# A helical minibinder against a trafficking protein particle complex subunit

The starting design was a 68-residue minibinder that laid its third helix across a largely helical surface of its target, a trafficking protein particle complex subunit from Elasmobranchii, the sharks and rays. Every structure and effect described here was computed, and none was confirmed by experiment.

Target sequence: MSQQSSRRPEKQKISTELFILTYGTLVAQLCEDYEKDEDINKQLDKMGRNIGMKLVEDFLARSNIAQCRNFYETADVIAKVAFKMYLGVTPRVTFWSQAGDDCSLFLEKNPLLGYVEIPEKHSCLLYSNMICGILKGALKMVRLQVDIQLLQDLVKDDKVTEIRMKLMRRHKVVRTVEKEQRYCGDT

Starting binder: SLPTQEEVKKLVDENPEIPVLRKLFDRAKEIYDEYERLKASGAGSEEEREALKAYAEFILLFIVLISP

Computed backbone of the complex, before any changes:
């Protein structure tokens, strides 16, 4: 069907702005309800995974993207299609390892950081952690085990948001499903 | 604050070509009304927190699903 010059930029901006406002309100409320940043980060991750698991079918149906052949394609689809579709931004995919199983998504201006000021006592808060959760939930549904870490976030005095993605190399054994070893360093 | 029901309804009314949005709005309203009831009862409890998180999860998913 012929697409007459894209007319959706205003609708995408409105839905993106509503998402950002709602997200900031949620984080502010979690900060009031939970004392430890670790618990807030876990809640954001869990909520993100729930959303991501439900979102993946819609994403695949709307994007018309065939299954990716390798991790390069997976990362490219995440950055150019998924982030653009849902957040209106396109992060850079950089810092590829030689094996092609480890890279970073860089958002030079994280759109989530517009509406909430986080008190300094929340120095360990991972403000954007729901994005990591969404990625984990969605990728698990397409049977990719990817370790995802939020390395930088604007809220923590960082100028960019960096999400590290590492494809886990394992041959799945039925009895050991979900027991992937993760090495996050000090978190 | 979380988006008001008026703000969400405005978005639904502006997208009449997506009829499922009204059904989703009705569901969001039900969840929010339950949260308000728990809050007014003075529970201040895990049930109230879980209801708020359920509402936020639904609203965030709703916003994503209506993205063009």
């Amino acid at each position: 069907m012929s697409q007459q010059s894209s007319r959706r930029p205003e609708k995408q901006k409105i839905s993106t702005e509503l998402f950002i406002l709602t997200y900031g309100t949620l984080v502010a409320q979690l900060c009031e309800d939970y004392e430890k940043d670790e618990d807030i980060n876990k809640q954001l991750d869990k909520m993100g995974r729930n959303i991501g698991m439900k979102l993946v079918e819609d994403f695949l149906a709307r994007s018309n993207i065939a299954q990716c052949r390798n991790f390069y394609e997976t990362a490219d689809v995440i950055a150019k299609v998924a982030f653009k579709m849902y957040l209106g931004v396109t992060p850079r995919v950089t810092f590829w390892s030689q094996a092609g199983d480890d890279c970073s998504l860089f958002l030079e201006k994280n759109p989530l950081l517009g509406y909430v000021e986080i008190p300094e006592k929340h120095s360990c808060l991972l403000y954007s952690n729901m994005i990591c959760g969404i990625l984990k939930g969605a990728l698990k549904m397409v049977r990719l085990q990817v370790d995802i870490q939020l390395l930088q976030d604007l809220v923590k005095d960082d100028k960019v948001t960096e999400i590290r993605m590492k494809l886990m190399r394992r041959h799945k054994v039925v009895r050991t499903v979900e027991k992937e070893q993760r090495y996050c360093g000090d978190t | 604050s979380l988006p008001t029901q008026e703000e969400v309804k405005k978005l639904v009314d502006e997208n009449p070509e997506i009829p499922v949005l009204r059904k989703l709005f009705d569901r969001a309203k039900e969840i929010y009304d339950e949260y308000e009831r728990l809050k007014a009862s003075g529970a201040g409890s895990e049930e109230e927190r879980e209801a708020l998180k359920a509402y936020a999860e639904f609203i965030l998913l709703f916003i994503v699903l209506i993205s063009p």

The binder's Leu60, Ile63 and Val64 gathered around the target's Phe19. Earlier in that helix, Lys53 hydrogen-bonded to the target's Tyr34 and Gln43, and Glu57 to its Asn50. The binder's N-terminus rested against the target's Thr22 and Thr25.

Each variant was built on and compared with the best design so far, the incumbent. Edited residues always belong to the binder.

## Ala28→Ile

With Ala28→Ile, in the second helix, the binder was predicted to bind more tightly. Neither side chain made steady contact with the target, although the backbone of the binder's distant Pro68 gained a hydrogen bond to the target's Arg62. The larger hydrophobic side chain may have firmed up the binder's own packing. This variant became the incumbent.

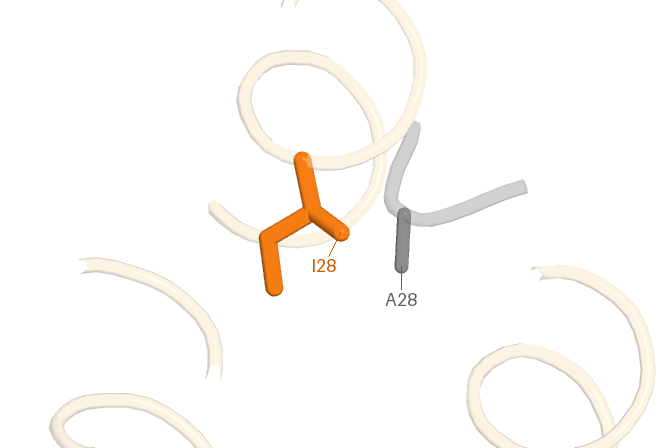
Ala28→Ile, with no target residue near enough to draw; close-ups show old side chains in gray, new ones in orange and target residues in blue. The close-ups each come from a single predicted structure, whose polar contacts are dashed; the text counts only contacts that most of the models share.

## Ile28→Ala, Glu46→Pro and Lys53→Leu

The predicted effect of Ile28→Ala, Glu46→Pro and Lys53→Leu was negative. Lys53 had lain against the target's Leu30, Gln43 and Met47 while hydrogen-bonding to Tyr34 and Gln43. Leucine, shorter and nonpolar, kept only the packing against Gln43. Positions 28 and 46 stayed off the interface, but the variant also undid the previous edit and put a proline in the third helix, so the cause was unclear. The incumbent stayed.

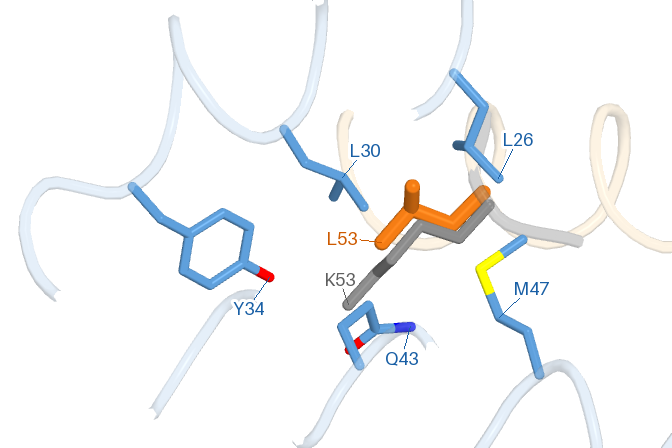
Lys53→Leu beside the target's Leu30, Tyr34, Gln43 and Met47.

## Leu24→Asp and Lys53→Leu

Combining Leu24→Asp with Lys53→Leu left predicted binding about the same. Asp24, in the second helix, just grazed the target's Lys54, and Leu53 again gave up the lysine's hydrogen bonds. Either those bonds mattered little or the aspartate offset their loss. Neither edit was kept.

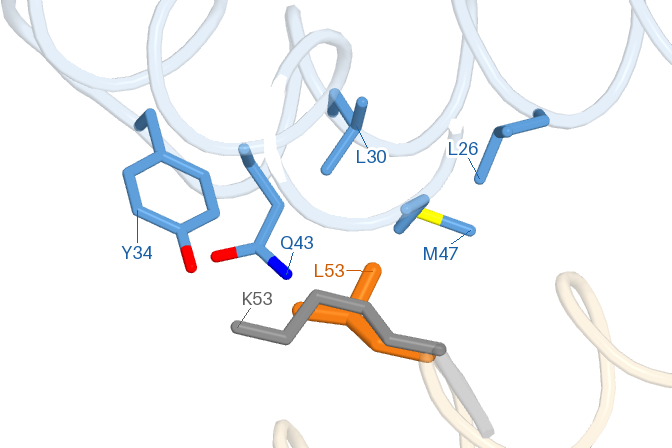
Lys53→Leu with the target's Leu26, Leu30, Tyr34, Gln43 and Met47.

## Leu60→Tyr, Leu65→Asp and Ser67→Arg

A variant carrying Leu60→Tyr, Leu65→Asp and Ser67→Arg, all in the third helix, was predicted to bind far worse. Leu60 had nestled among the target's Phe19, Thr22, Tyr23 and Met130, Leu65 had leaned on Asp58, and Ser67 had hydrogen-bonded to Gln12, Arg62 and Met85. The variant could not be placed reliably on the target. Crowding or misplaced charge could have been responsible, and all three edits were dropped.

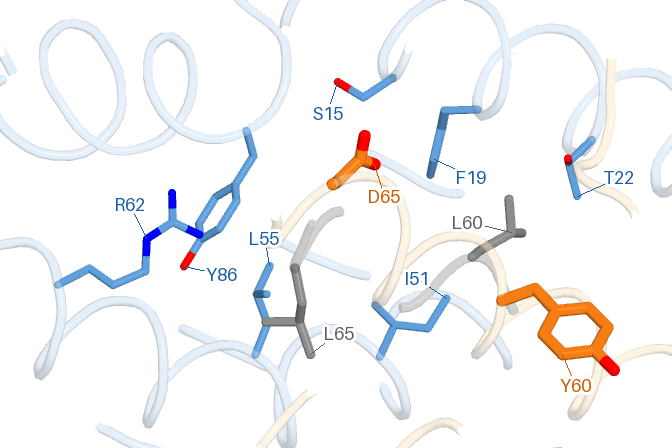
Leu65→Asp and Leu60→Tyr overlaid on the earlier pose, with the target's Phe19, Thr22, Leu55 and Arg62.

## Leu52→Phe

Leu52→Phe, in the third helix, had a positive predicted effect. Leucine had touched the target's Gln29; phenylalanine kept that contact and reached Leu26 as well. The broader ring probably covered more hydrophobic surface, outweighing a contact lost between the binder's Phe58 and the target's Lys54. Phe52 joined the incumbent.

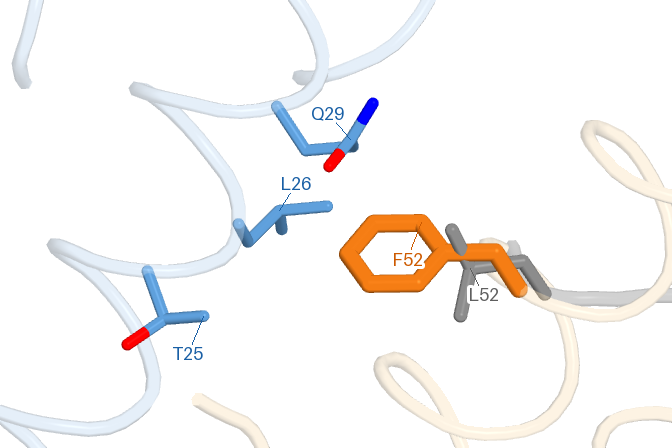
Leu52→Phe next to the target's Thr25, Leu26 and Gln29.

## Phe52→Leu, Glu57→Phe and Pro68→Gln

Together, Phe52→Leu, Glu57→Phe and Pro68→Gln were predicted to make binding much weaker. No dependable pose emerged. Besides reversing the last gain, the variant replaced the terminal proline, which had touched the target's Arg7 and Gln12. It also removed Glu57, whose hydrogen bond to the target's Asn50 and salt bridge with Lys54 were beyond a phenyl ring's chemistry. The edits could not be judged separately, and none was retained.

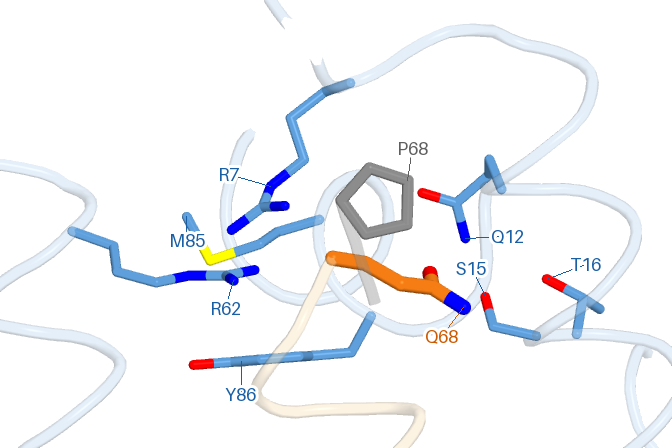
Pro68→Gln overlaid on the earlier pose, near the target's Arg7, Gln12, Arg62 and Tyr86.

## Leu60→His and Ile63→Tyr

After Leu60→His and Ile63→Tyr, the binder was predicted to bind far more weakly. Both original side chains had pressed against the target's Phe19 and Thr22 from the third helix, with Ile63 also meeting Ser15 and Leu18. The variant's position was too uncertain to read new contacts, but rigid rings with polar atoms plausibly fitted this greasy patch poorly. The incumbent was unchanged.

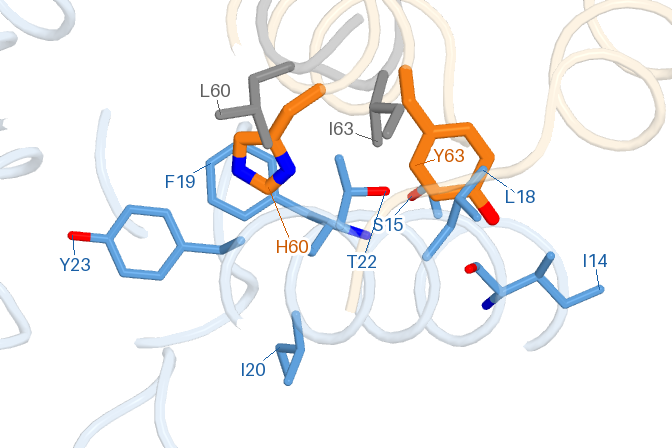
Leu60→His and Ile63→Tyr overlaid on the earlier pose, with the target's Ser15, Leu18, Phe19, Thr22 and Tyr23.

## Leu60→Val, Ile63→Tyr and Leu65→Phe

The predicted effect of Leu60→Val, Ile63→Tyr and Leu65→Phe was strongly negative. The shorter Val60 touched the target's Phe19 and Ile51 but no longer reached Thr22, Tyr23 or Met130. Tyr63 lost the target's Ser15, Phe65 lost its Leu55, and the salt bridge from the binder's Glu57 disappeared. Since a smaller residue at 60 had fared badly as well as larger ones, shape may have mattered, though other edits accompanied each. This set was discarded.

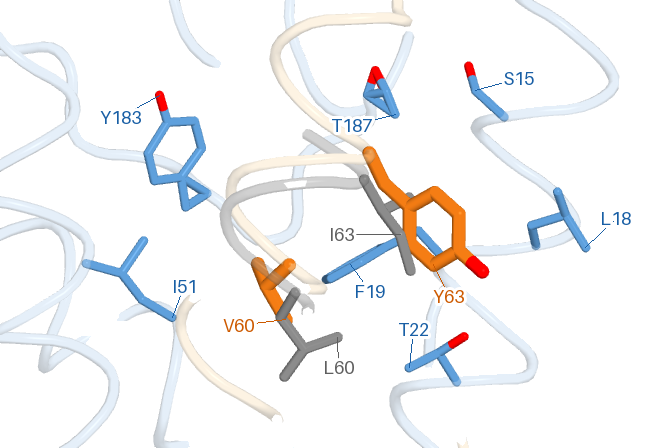
Ile63→Tyr and Leu60→Val among the target's Ser15, Leu18, Phe19, Thr22 and Ile51.

## Glu57→Ala

On its own, Glu57→Ala was predicted to bind much worse. From the middle of the third helix, glutamate had lain along the target's Met47, Asn50 and Ile51, hydrogen-bonding to Asn50 and pairing with Lys54. Alanine merely brushed Met47 and Ile51. This isolated the side chain's importance, which probably came from both its reach and its charge. Glu57 stayed.

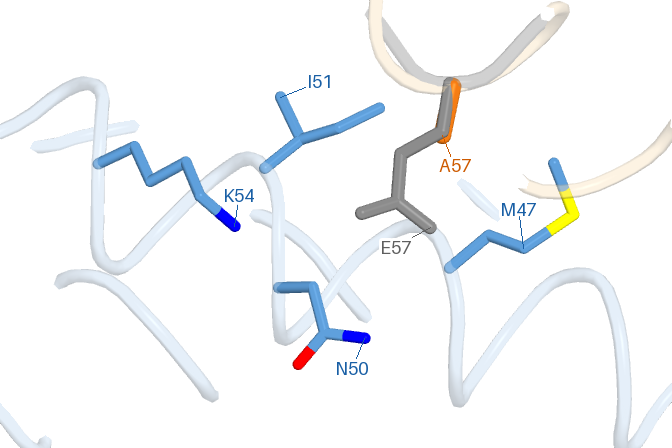
Glu57→Ala facing the target's Met47, Asn50, Ile51 and Lys54.

## Arg49→Phe, Glu57→Ser and Leu65→Ile

With Arg49→Phe, Glu57→Ser and Leu65→Ile, predicted binding was far weaker. The binder settled in a different pose. Phe49 lacked the arginine's contact with the target's Asp33, Ser57 held nothing steadily, and position 65 moved from the target's Leu55 and Asp58 to Ile51, where it packed and formed a backbone hydrogen bond. Given the alanine result, losing Glu57 might have been enough. The incumbent remained.

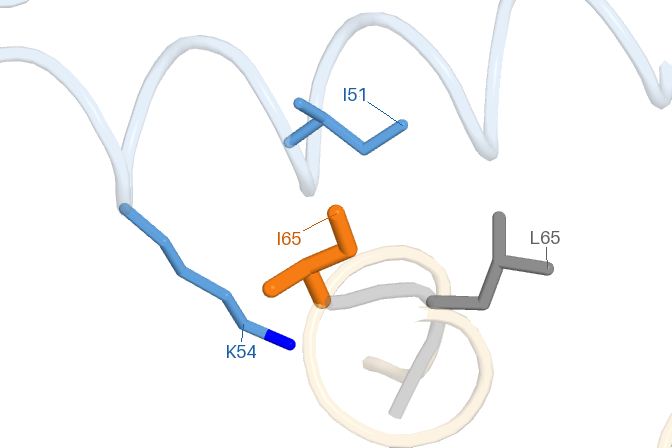
Leu65→Ile near the target's Ile51 and Lys54, with the earlier binder overlaid on the variant's pose.

## Ile66→Thr

Ile66→Thr, near the end of the third helix, was predicted to bind worse. Isoleucine had only skimmed the target's Ser15, and threonine made no lasting contact. The binder's Ser67 lost its hydrogen bond to the target's Met85 backbone, while Leu61 gained contact with the target's Leu55. A smaller, more polar residue may have loosened this end of the helix. Ile66 was kept.

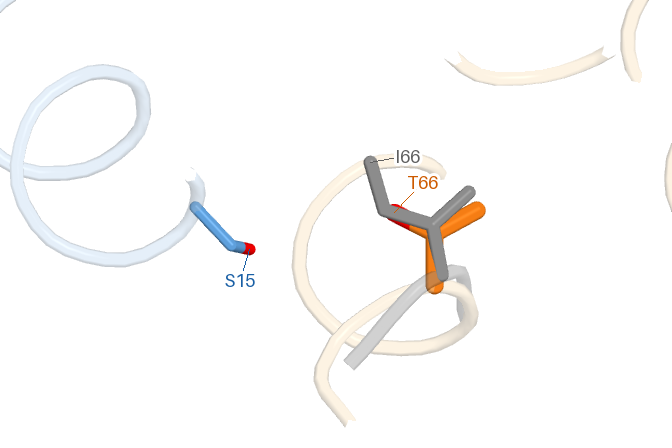
Ile66→Thr beside the target's Ser15.

## Leu65→Asp

For Leu65→Asp alone, the predicted effect was large and negative. Leucine had rested on the target's Leu55 and Asp58, and without it no trustworthy pose was found. Aspartate would have removed hydrophobic cover and brought a negative charge close to Asp58. This edit might by itself have explained the earlier triple variant that contained it. Leu65 stayed.

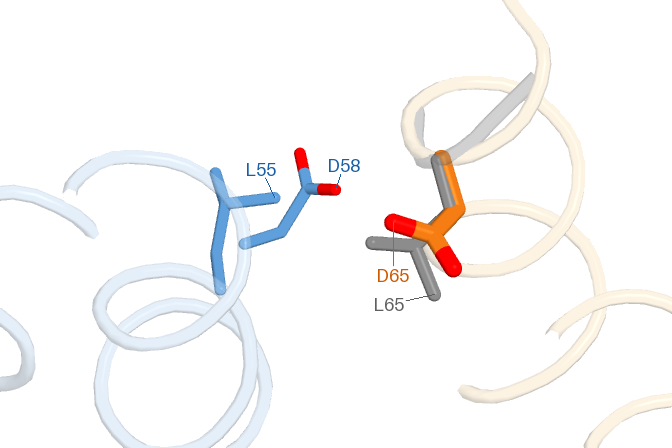
Leu65→Asp with the target's Leu55 and Asp58.

## Glu17→Arg, Arg49→Gln and Phe52→Trp

The variant with Glu17→Arg, Arg49→Gln and Phe52→Trp was predicted to bind much more weakly. Its placement was unresolved. Glu17, in a loop, had lightly touched the target's Arg7 and Lys11, where an arginine could be repelled. Glutamine removed the positive charge beside the target's Asp33, and tryptophan may have been too large for the site at Leu26 and Gln29. None of these possibilities was isolated, and the incumbent stood.

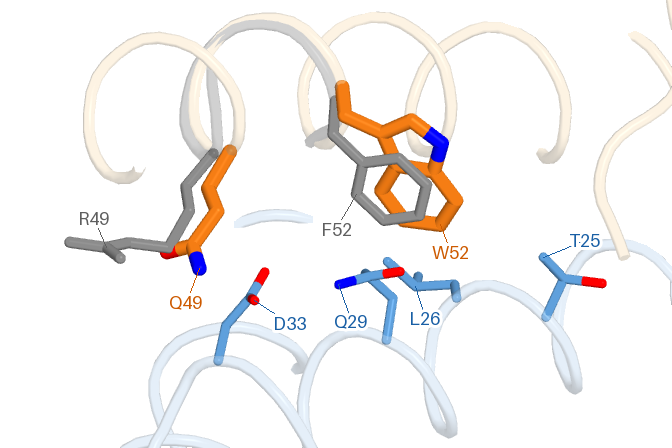
Phe52→Trp and Arg49→Gln overlaid on the earlier pose, with the target's Thr25, Leu26, Gln29 and Asp33.

## Lys10→Ala, Phe25→Tyr and Pro68→Ala

Lys10→Ala, Phe25→Tyr and Pro68→Ala gave a binder predicted to bind better. Positions 10 and 25, in the first and second helices, had no steady target contact before or after. The terminal residue left the target's Arg7 and Gln12 for Arg62, Met85 and Tyr86, and the binder's Leu65 took over from Ser67 in making a backbone hydrogen bond to Arg62. Removing proline's constraint may have let the tail settle, though the credit could not be divided. All three edits entered the incumbent.

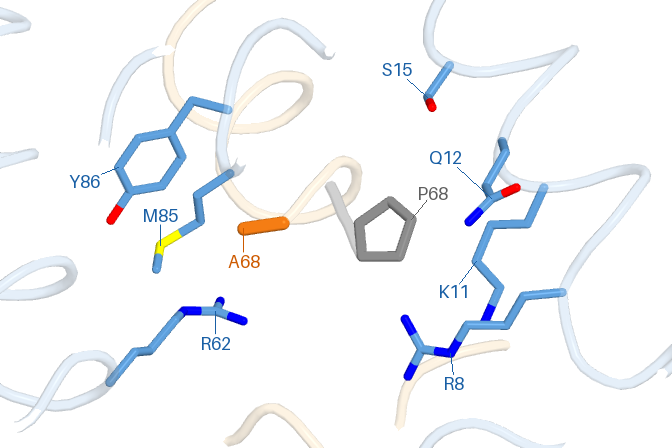
Pro68→Ala with the target's Gln12, Arg62, Met85 and Tyr86.

## Ile59→Leu and Ile63→Leu

The pair Ile59→Leu and Ile63→Leu was predicted to bind more tightly. Position 59 went from grazing the target's Thr22 to sitting against it. Leu63 kept the target's Leu18 and Phe19 but released Ser15 and Thr22, while the binder's Ile66 closed in on Ser15. Leucine branches farther from the backbone and favors helices more than isoleucine, which may have improved the third helix's fit. Both edits were carried forward.

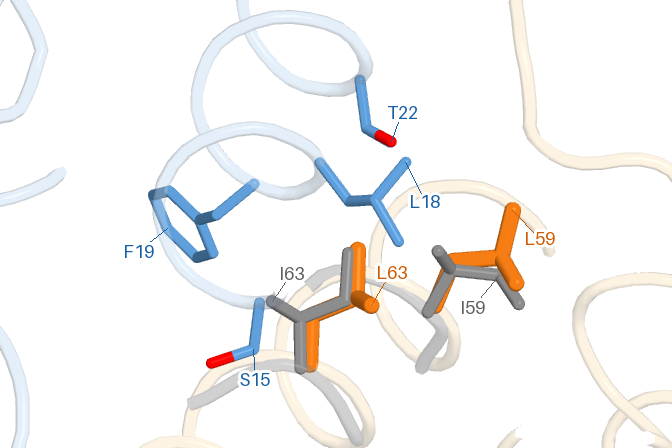
Ile63→Leu and Ile59→Leu against the target's Ser15, Leu18, Phe19 and Thr22.

## Gly44→Phe and Val64→Leu

Introducing Gly44→Phe and Val64→Leu had a strongly negative predicted effect. Val64, in the third helix, had fitted among the target's Phe19, Leu55 and Tyr86, but the binder shifted to another pose in which Leu64 had no steady partner. Position 44 stayed off the interface. Leucine may have overfilled the site, or losing glycine may have strained the loop before that helix. Neither edit was adopted.

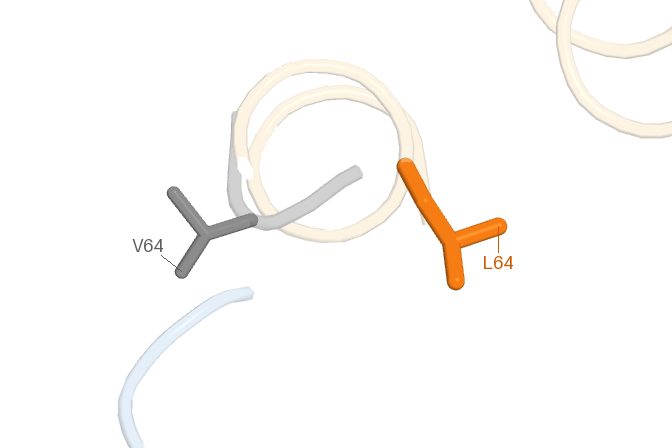
Val64→Leu, with the earlier binder overlaid on the variant's pose and no target residue near enough to draw.

## Tyr55→Ala

With Tyr55→Ala, the binder was predicted to bind far worse. Neither residue at this third-helix position held a steady target contact, and only the contact between the binder's Leu2 and the target's Thr25 was lost. That hardly explained so large an effect; the ring may have braced the binder's own fold. Tyr55 stayed.

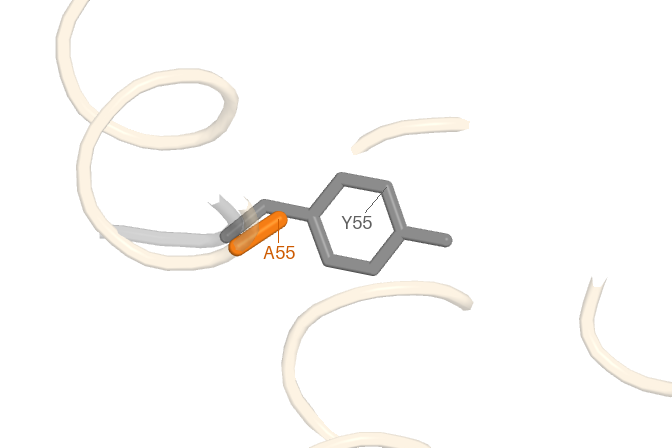
Tyr55→Ala, with no target residue near enough to draw.

## The final design and what the target wants

The best design carried Lys10→Ala, Phe25→Tyr, Ala28→Ile, Leu52→Phe, Ile59→Leu, Ile63→Leu and Pro68→Ala. It was predicted to bind far more tightly than the start, with a confidently modelled interface.

Final binder: SLPTQEEVKALVDENPEIPVLRKLYDRIKEIYDEYERLKASGAGSEEEREAFKAYAEFLLLFLVLISA

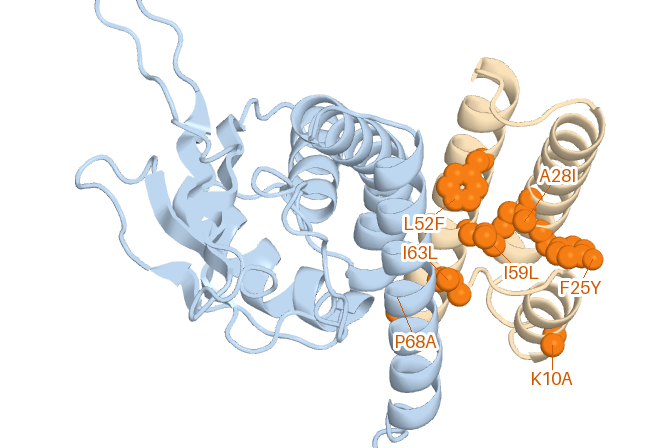
The whole final complex, with the target in pale blue, the binder in pale orange and side chains that differ from the start as orange spheres.

The predictions favored a third helix that met the target's Leu18, Phe19, Thr22 and Leu55 with aliphatic side chains: leucines at binder positions 59, 60, 61, 63 and 65, and valine at 64. They also favored Glu57 facing the target's Asn50 and Lys54, Phe52 over its Leu26, and isoleucine over threonine at 66. Ala68 near the target's Arg62 had support only as part of a group, and Lys53 appeared more negotiable than its hydrogen bonds suggested.

The clearest things to avoid, by prediction, were trimming Glu57, placing aspartate at 65 beside the target's Asp58, and removing Tyr55. Rings at 60 or 63 and a larger residue at 64 were also disfavored, though only in combinations. Away from the interface, the predictions favored keeping the bulk of Ile28 and Tyr55, probably because they supported the helix that made the contacts.